Student: The target is a conserved domain protein from Helicobacter fennelliae.

Target sequence: MTTYTQLLRSAFRAVGMVFVLGIGVCTANTADDSHTMHDMAHDTHTHAQTNHSHHDNHDMLEAMHKPMMQAKISESGNVDKDFLVDMIPHHQGAIDSAKLYLQNNPQNQKLQEIAKNIISSQEAEIKEFHTLLKGELNATKLSKQQYSQYLTATKHNANTMMKDMNQVKPSQNIDKDFAQAMIPHHQGAIDSAKLILQYTKDTRIQKIAQDIITAQEREIQDLTQILDEITK

Starting binder, an 87-residue minibinder: MSYAEQMIEYLRNALPDLRERLADDEEEAAEVEAAIAAGEGDIEELEEELEELEELIRVMKDVIEEAEALLAYFEEKYAEEQEQQQQ

Predicted structure:
Amino acid sequence: MTTYTQLLRSAFRAVGMVFVLGIGVCTANTADDSHTMHDMAHDTHTHAQTNHSHHDNHDMLEAMHKPMMQAKISESGNVDKDFLVDMIPHHQGAIDSAKLYLQNNPQNQKLQEIAKNIISSQEAEIKEFHTLLKGELNATKLSKQQYSQYLTATKHNANTMMKDMNQVKPSQNIDKDFAQAMIPHHQGAIDSAKLILQYTKDTRIQKIAQDIITAQEREIQDLTQILDEITK
Amino acid sequence: MSYAEQMIEYLRNALPDLRERLADDEEEAAEVEAAIAAGEGDIEELEEELEELEELIRVMKDVIEEAEALLAYFEEKYAEEQEQQQQ
């Protein structure tokens, strides 16, 4: 068995290993959380603070997955293009949900800072994705079989994320609901980034994917810690 | 639209594409098998290619089975939601 064949089997084994995982928690090293959020594009709307209804938390949770569910997984024949196109609605869901979280009576100060950081960083990343999509994405050449492997793993990752996000139900605690839902949502982005790193030869895509993994593994660690503190 | 409705719509749209890709790769595997049986080409390379295709086909079948199970689960959830709304 050749080294090339072993690399292909490693990609398939990564897909197979995700099949065995239930709802899991990624661990990462501690992250610095110092951040200045000064984005006036968030609207200055004052929301009525009448109650902590299921409707408010339901809207936040729905916003998190809705853009991705309304989009089809991209099948352009170019994995670098597909990765960027698919990440846009994924990021938009996180942004939309974080904005609704911040508008609906959040109580946890650190979680509010994380939500502000998600909005600012992922809006900037979406702009970067659009810029790259307007240019040339020609560095990666795959066989038909390699492209089929990539798409199969992408579809598996989507199935896993959908299953994990279904475990999150609206409650009376919007801090808890936001943290619990954002963890599997971030894991979906990490899984997609790890997948593209197995195929892409575009150094710009490699950097984007690595940055997503680093930042979002740190945020999952922070979200998990906050969630543990809320449920103590 | 409820989460269950959105998931049903997504999965019903995704499954035909998955099944079509599986059929394409199964046809490719059959062609490689025929070439091996005919003694055409480099048999060791073709056997490696077939092994890789067979693993891909296995994983594709698993992913389709996952999507089918998720669809059935959300169809049940949607039906429960409709019963509760009628009460």

Where does it sit?

Tutor: Its two helices lie along a mostly helical site, chiefly the target's Lys144 to Asn166 and Glu62 to Glu75. All structures and binding effects here are computed and would need experimental confirmation. Swapped residues belong to the binder, and their contact partners to the target.

Student: Glu28 in helix 1 grazes Gln145, and Ala67 in helix 2 grazes Asn159. Does the E28D, A67S mutant bind better or worse?

Tutor: Better, by prediction, so it becomes the running best. The binder resettles, with Asp28 forming a salt bridge to Lys144 and Ser67 hydrogen-bonding to Asn159. Either new polar pairing could explain the gain.

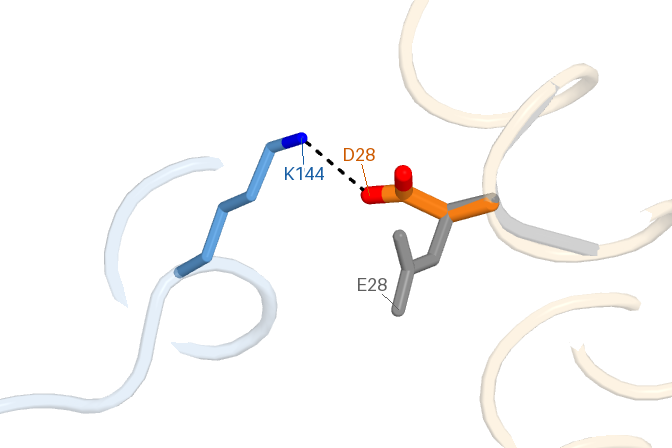
E28D near Lys144, with the old side chain gray, the new one orange and target residues blue. Each close-up shows one of several predicted models, with close polar atoms joined by dashes; the text follows the consensus of the predictions, so the two can differ.

Student: Ala14 in helix 1 brushes Lys155, while Leu56 in helix 2 rests against Gln145, Ser148 and Gln149. How does A14D with L56H change binding?

Tutor: It leaves predicted binding about as is. His56 hydrogen-bonds to Ser148. Asp14 pairs with Lys155 but also nears the negative Glu75, so gains and costs may cancel.

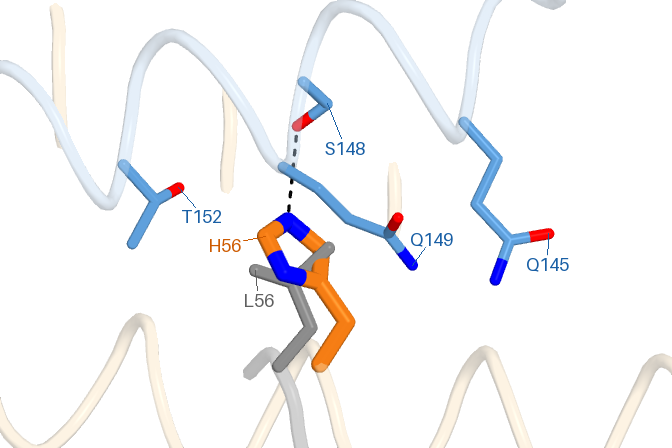
L56H with Gln145, Ser148, Gln149 and Thr152.

Student: Is L56H worth pursuing with E49A? Glu49, in helix 2, has no lasting partner.

Tutor: No, it's predicted to bind worse. His56 reaches Tyr4 and Ser148, but the binder moves and its Asp17 loses a salt bridge to Lys72. That may be the cost, though neither swap can be singled out.

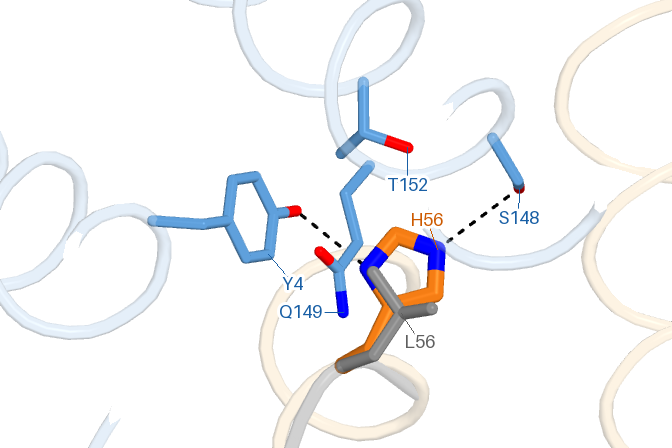
L56H with Tyr4, Ser148, Gln149 and Thr152.

Student: In helix 2, Leu53 touches Gln145, and Leu70 touches Asn159 and Lys163. What's the verdict on L53F with L70V?

Tutor: Unfavourable, with far weaker modelled binding. Phe53 keeps Gln145, but the shorter Val70 loses Asn159, as does the binder's Glu66. Loosening around Asn159 may matter, though either swap could be responsible.

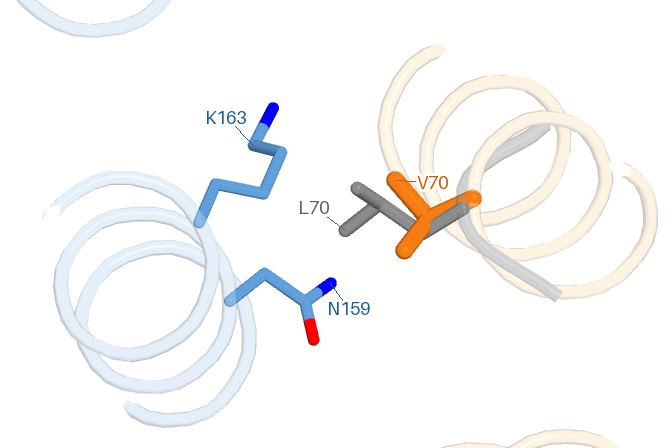
L70V with Asn159 and Lys163.

Student: Phe74, late in helix 2, leans on Asn166. Does F74Y improve recognition?

Tutor: No, predicted recognition worsens greatly, and no reliable binding arrangement emerges. The added hydroxyl may not fit, but there are no trustworthy contacts to show why.

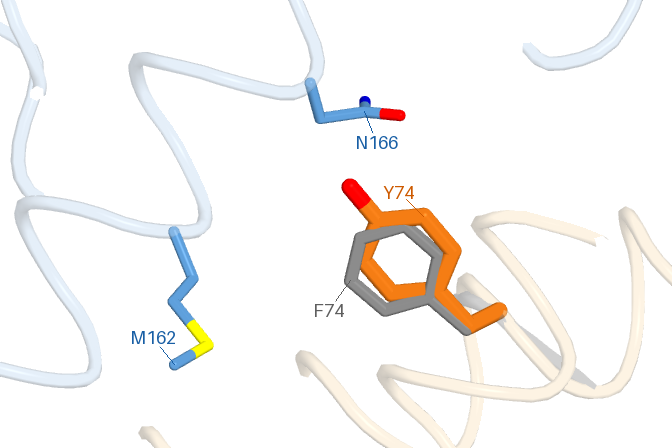
F74Y overlaid on the earlier pose, near Met162 and Asn166.

Student: Asp24 in helix 1 makes a salt bridge with Lys144. Does the D24T mutant hold on more tightly?

Tutor: Seemingly not; its predicted grip loosens sharply. Thr24 finds no regular partner and the binder shifts, suggesting that the charge pair anchors this end.

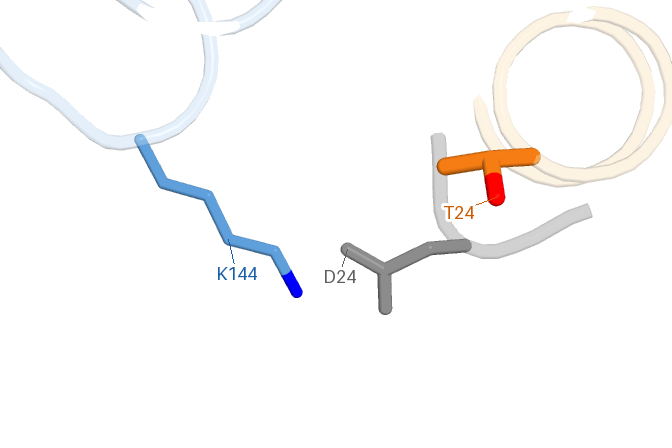
D24T near Lys144.

Student: Gln6, early in helix 1, lies against Met69. Would Q6L bind better or worse?

Tutor: Far worse, by prediction. Leu6 keeps Met69 and adds Glu62, while the binder repositions. A greasy side chain may be a poor neighbour for that charged glutamate.

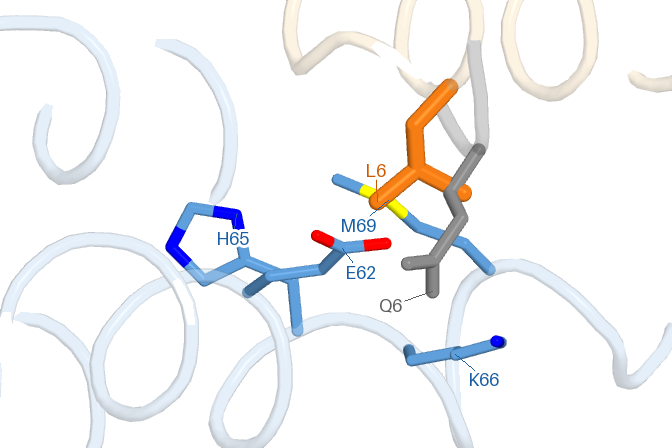
Q6L with Glu62, His65, Lys66 and Met69.

Student: Back to Leu70, against Asn159 and Lys163. What does L70Y do?

Tutor: It erodes predicted binding severely. Tyr70 retains only Lys163, and the binder's Glu66 no longer nestles against Asn159. Valine also lost Asn159, so leucine's shape probably suits this spot.

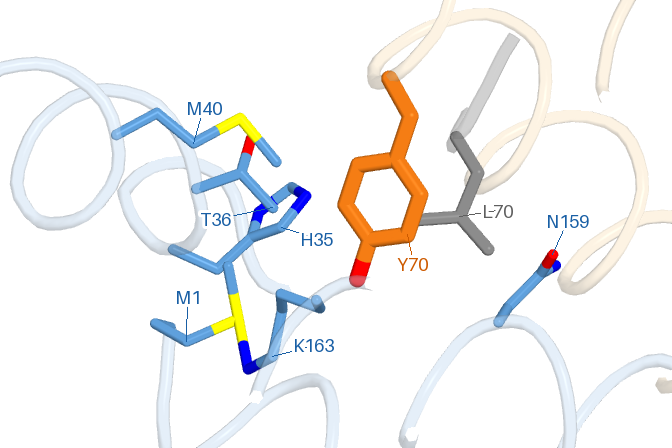
L70Y with Asn159, Lys163 and other nearby target residues.

Student: Is D24Y, replacing that partner of Lys144, worth pursuing?

Tutor: No, it's expected to bind far worse, and the complex has no dependable arrangement. Tyrosine and threonine both remove the negative charge, the likely common cause.

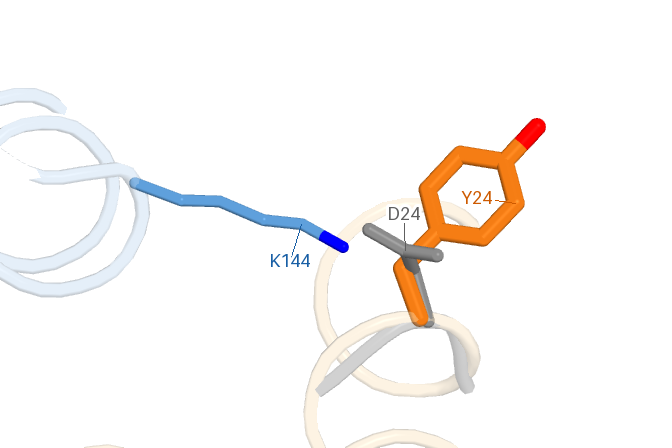
D24Y overlaid on the earlier pose, near Lys144.

Student: Glu65 in helix 2 makes no sustained contact. What's the verdict on E65D?

Tutor: Neutral, with predicted binding about unchanged. Asp65 also stays clear of the target and keeps the charge, so presumably little differs.

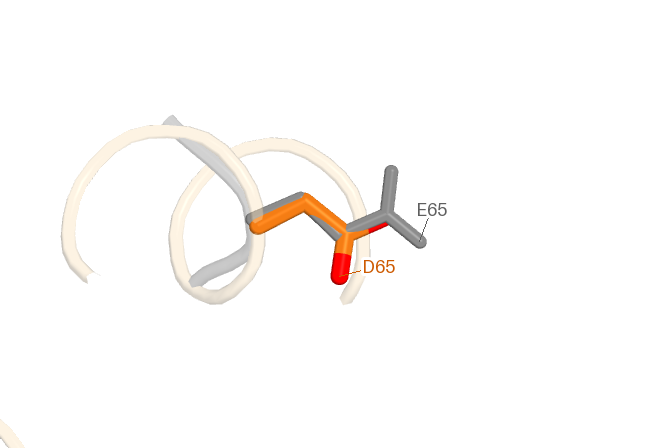
E65D, with no target residue close enough to draw.

Student: Asp25 in helix 1 hydrogen-bonds to Ser148. Does D25T improve recognition?

Tutor: Yes, predicted recognition improves, and this becomes the running best, keeping E28D and A67S. Thr25 has no persistent partner and the interface only loses contacts, so they don't explain it. Perhaps removing a charge beside the binder's Asp24 and Asp28 eases repulsion.

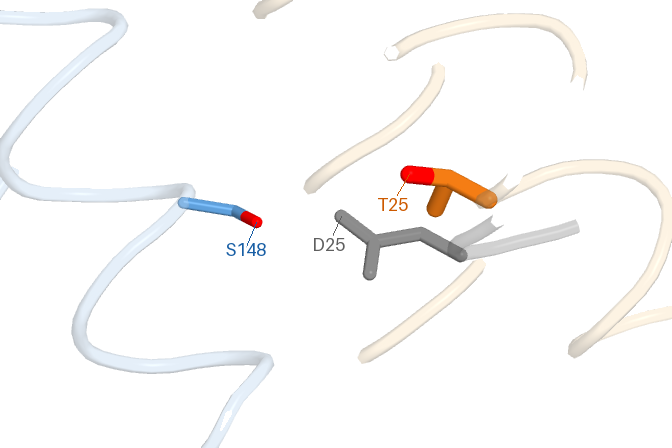
D25T near Ser148.

Student: Asp17 in helix 1 pairs with Lys72 but sits near the like-charged Glu75. Does the D17S mutant hold on more tightly?

Tutor: Seemingly not; its modelled grip stays similar. In a slightly different arrangement, Ser17 hydrogen-bonds to Glu75 and Lys155. It gives up both an attraction and a repulsion, probably an even trade.

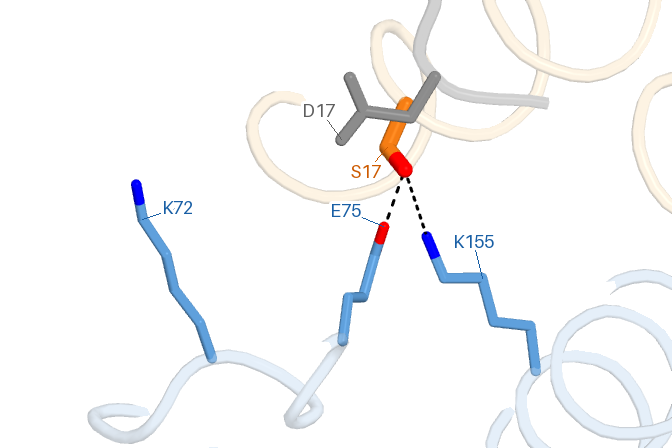
D17S with Lys72, Glu75 and Lys155.

Student: Glu52 in helix 2 only skims Gln145. Is D17S with E52D better or worse?

Tutor: Neither, it's predicted to be about the same. Ser17 repeats its hydrogen bonds, while Asp52 touches Tyr4 and hydrogen-bonds to Thr5 as the binder moves. These contacts near the target's N-terminus apparently add little.

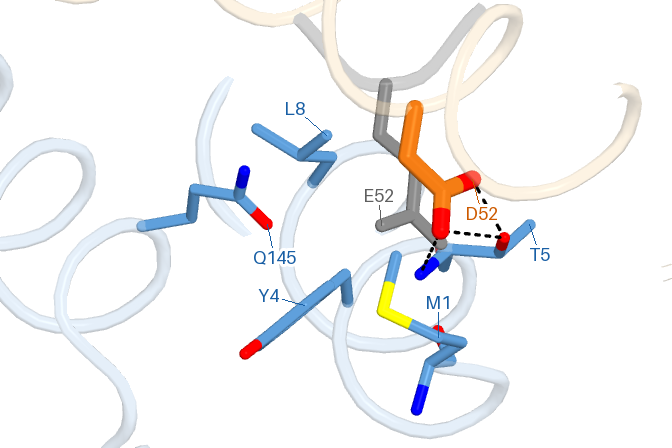
E52D with Met1, Tyr4, Thr5, Leu8 and Gln145.

Student: Ala14 now lacks a regular partner, and Val59 in helix 2 sits against Phe12. How does A14T with V59D change binding?

Tutor: Computed binding stays about level. Thr14 remains unengaged, and Asp59 just brushes Phe12 and Thr152. The greasy contact with Phe12 therefore seems dispensable, at least in this pairing.

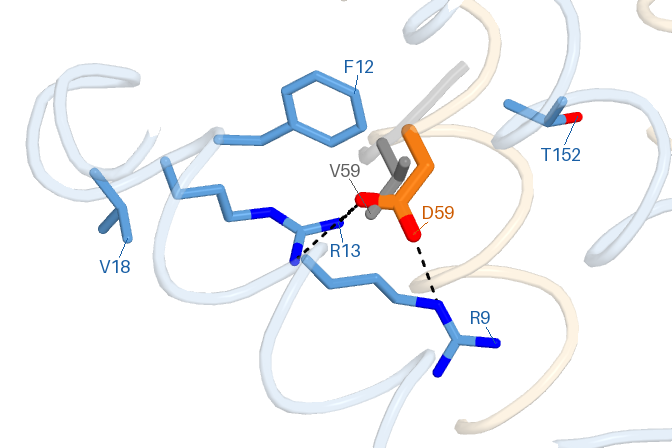
V59D with Phe12, Thr152 and other nearby target residues.

Student: Arg21 in helix 1 forms a salt bridge to Glu75 and lies along Leu151. Is R21F worth pursuing?

Tutor: No, it's predicted to bind far worse. Phe21 still meets Leu151 but cannot pair with Glu75, so hydrophobic contact alone seems insufficient.

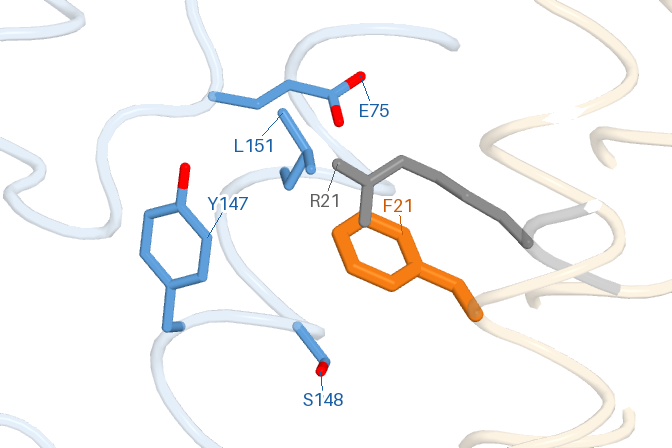
R21F with Glu75, Tyr147, Ser148 and Leu151.

Student: What's the verdict on D17S, again replacing the partner of Lys72, with A69D? Ala69 in helix 2 has no stable contact.

Tutor: Neutral in the prediction. Ser17 hydrogen-bonds to Glu75 and Asp69 stays unengaged, which fits both positions having some latitude.

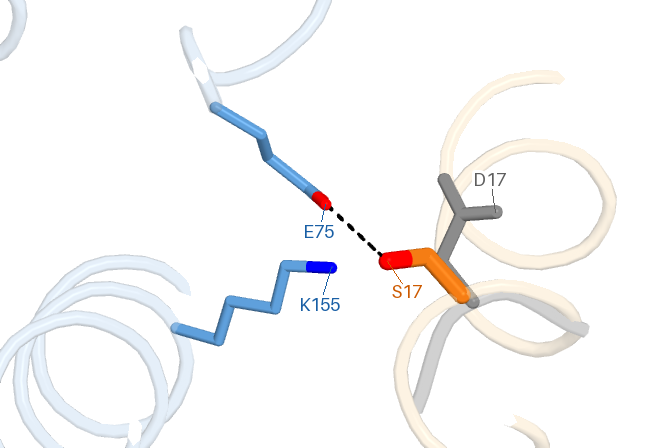
D17S with Glu75 and Lys155.

Student: Lys77 in helix 2 hydrogen-bonds to Asn166. Does K77G improve recognition when combined with R21L, at the Glu75 and Leu151 contact?

Tutor: No, modelled recognition worsens. Leu21 only grazes Ser148, Leu151 and Thr152, and Gly77 lets go of Asn166. Losing the Glu75 salt bridge echoes R21F, but glycine, which tends to destabilize helices, may contribute too.

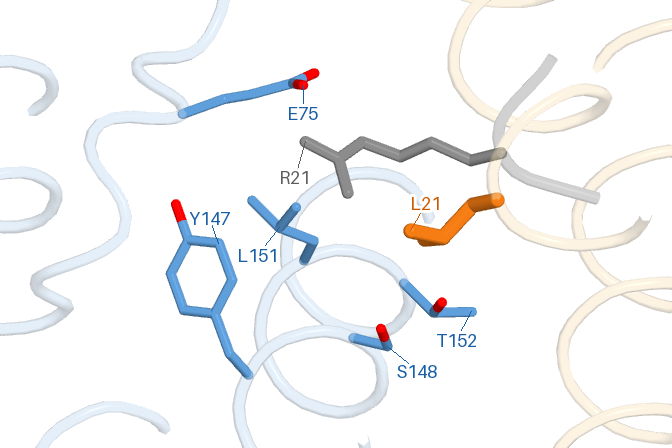
R21L with Glu75, Tyr147, Ser148, Leu151 and Thr152.

Student: Does E52D alone, where Glu52 skims Gln145, give a tighter hold?

Tutor: Seemingly not; the predicted grip stays similar. The binder shifts, yet Asp52 also just skims Gln145, suggesting a peripheral position.

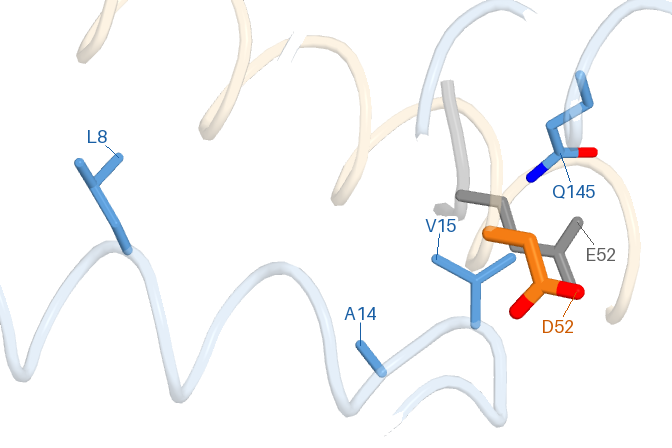
E52D with Leu8, Ala14, Val15 and Gln145.

Student: Which design comes out best overall?

Tutor: The one carrying D25T, E28D and A67S. It is predicted to bind far better than the start, with a confidently modelled interface.

Final sequence: MSYAEQMIEYLRNALPDLRERLADTEEDAAEVEAAIAAGEGDIEELEEELEELEELIRVMKDVIEESEALLAYFEEKYAEEQEQQQQ

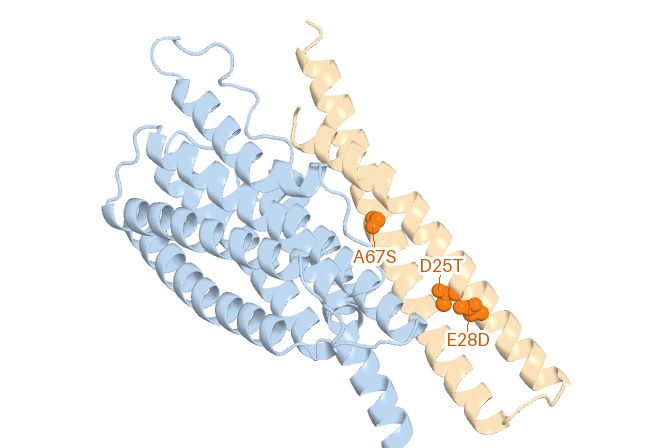
The final complex, with the target pale blue, the binder pale orange and the side chains changed from the start as orange spheres.

Student: So what does this target want from a binder?

Tutor: The predictions favor charge pairs along helix 1: Asp24 facing Lys144, and Arg21 facing Glu75. They also favor Asp28 toward Lys144 and Ser67 toward Asn159, though those two arrived together. Threonine is preferred to aspartate at binder position 25, and glutamine to leucine at 6.

On helix 2, they favor Leu70 against Asn159 and Lys163, and Phe74 against Asn166. The binder's Tyr3, Met7 and Tyr10 cover the target's Met69 and Met162 patch, but no swap probes them. Binder positions 14, 17, 52, 59, 65 and 69 appear to tolerate the swaps tried.

The predictions argue against removing the charge at binder position 21 or 24, putting tyrosine at 70 or 74, and assuming that extra contacts mean tighter binding.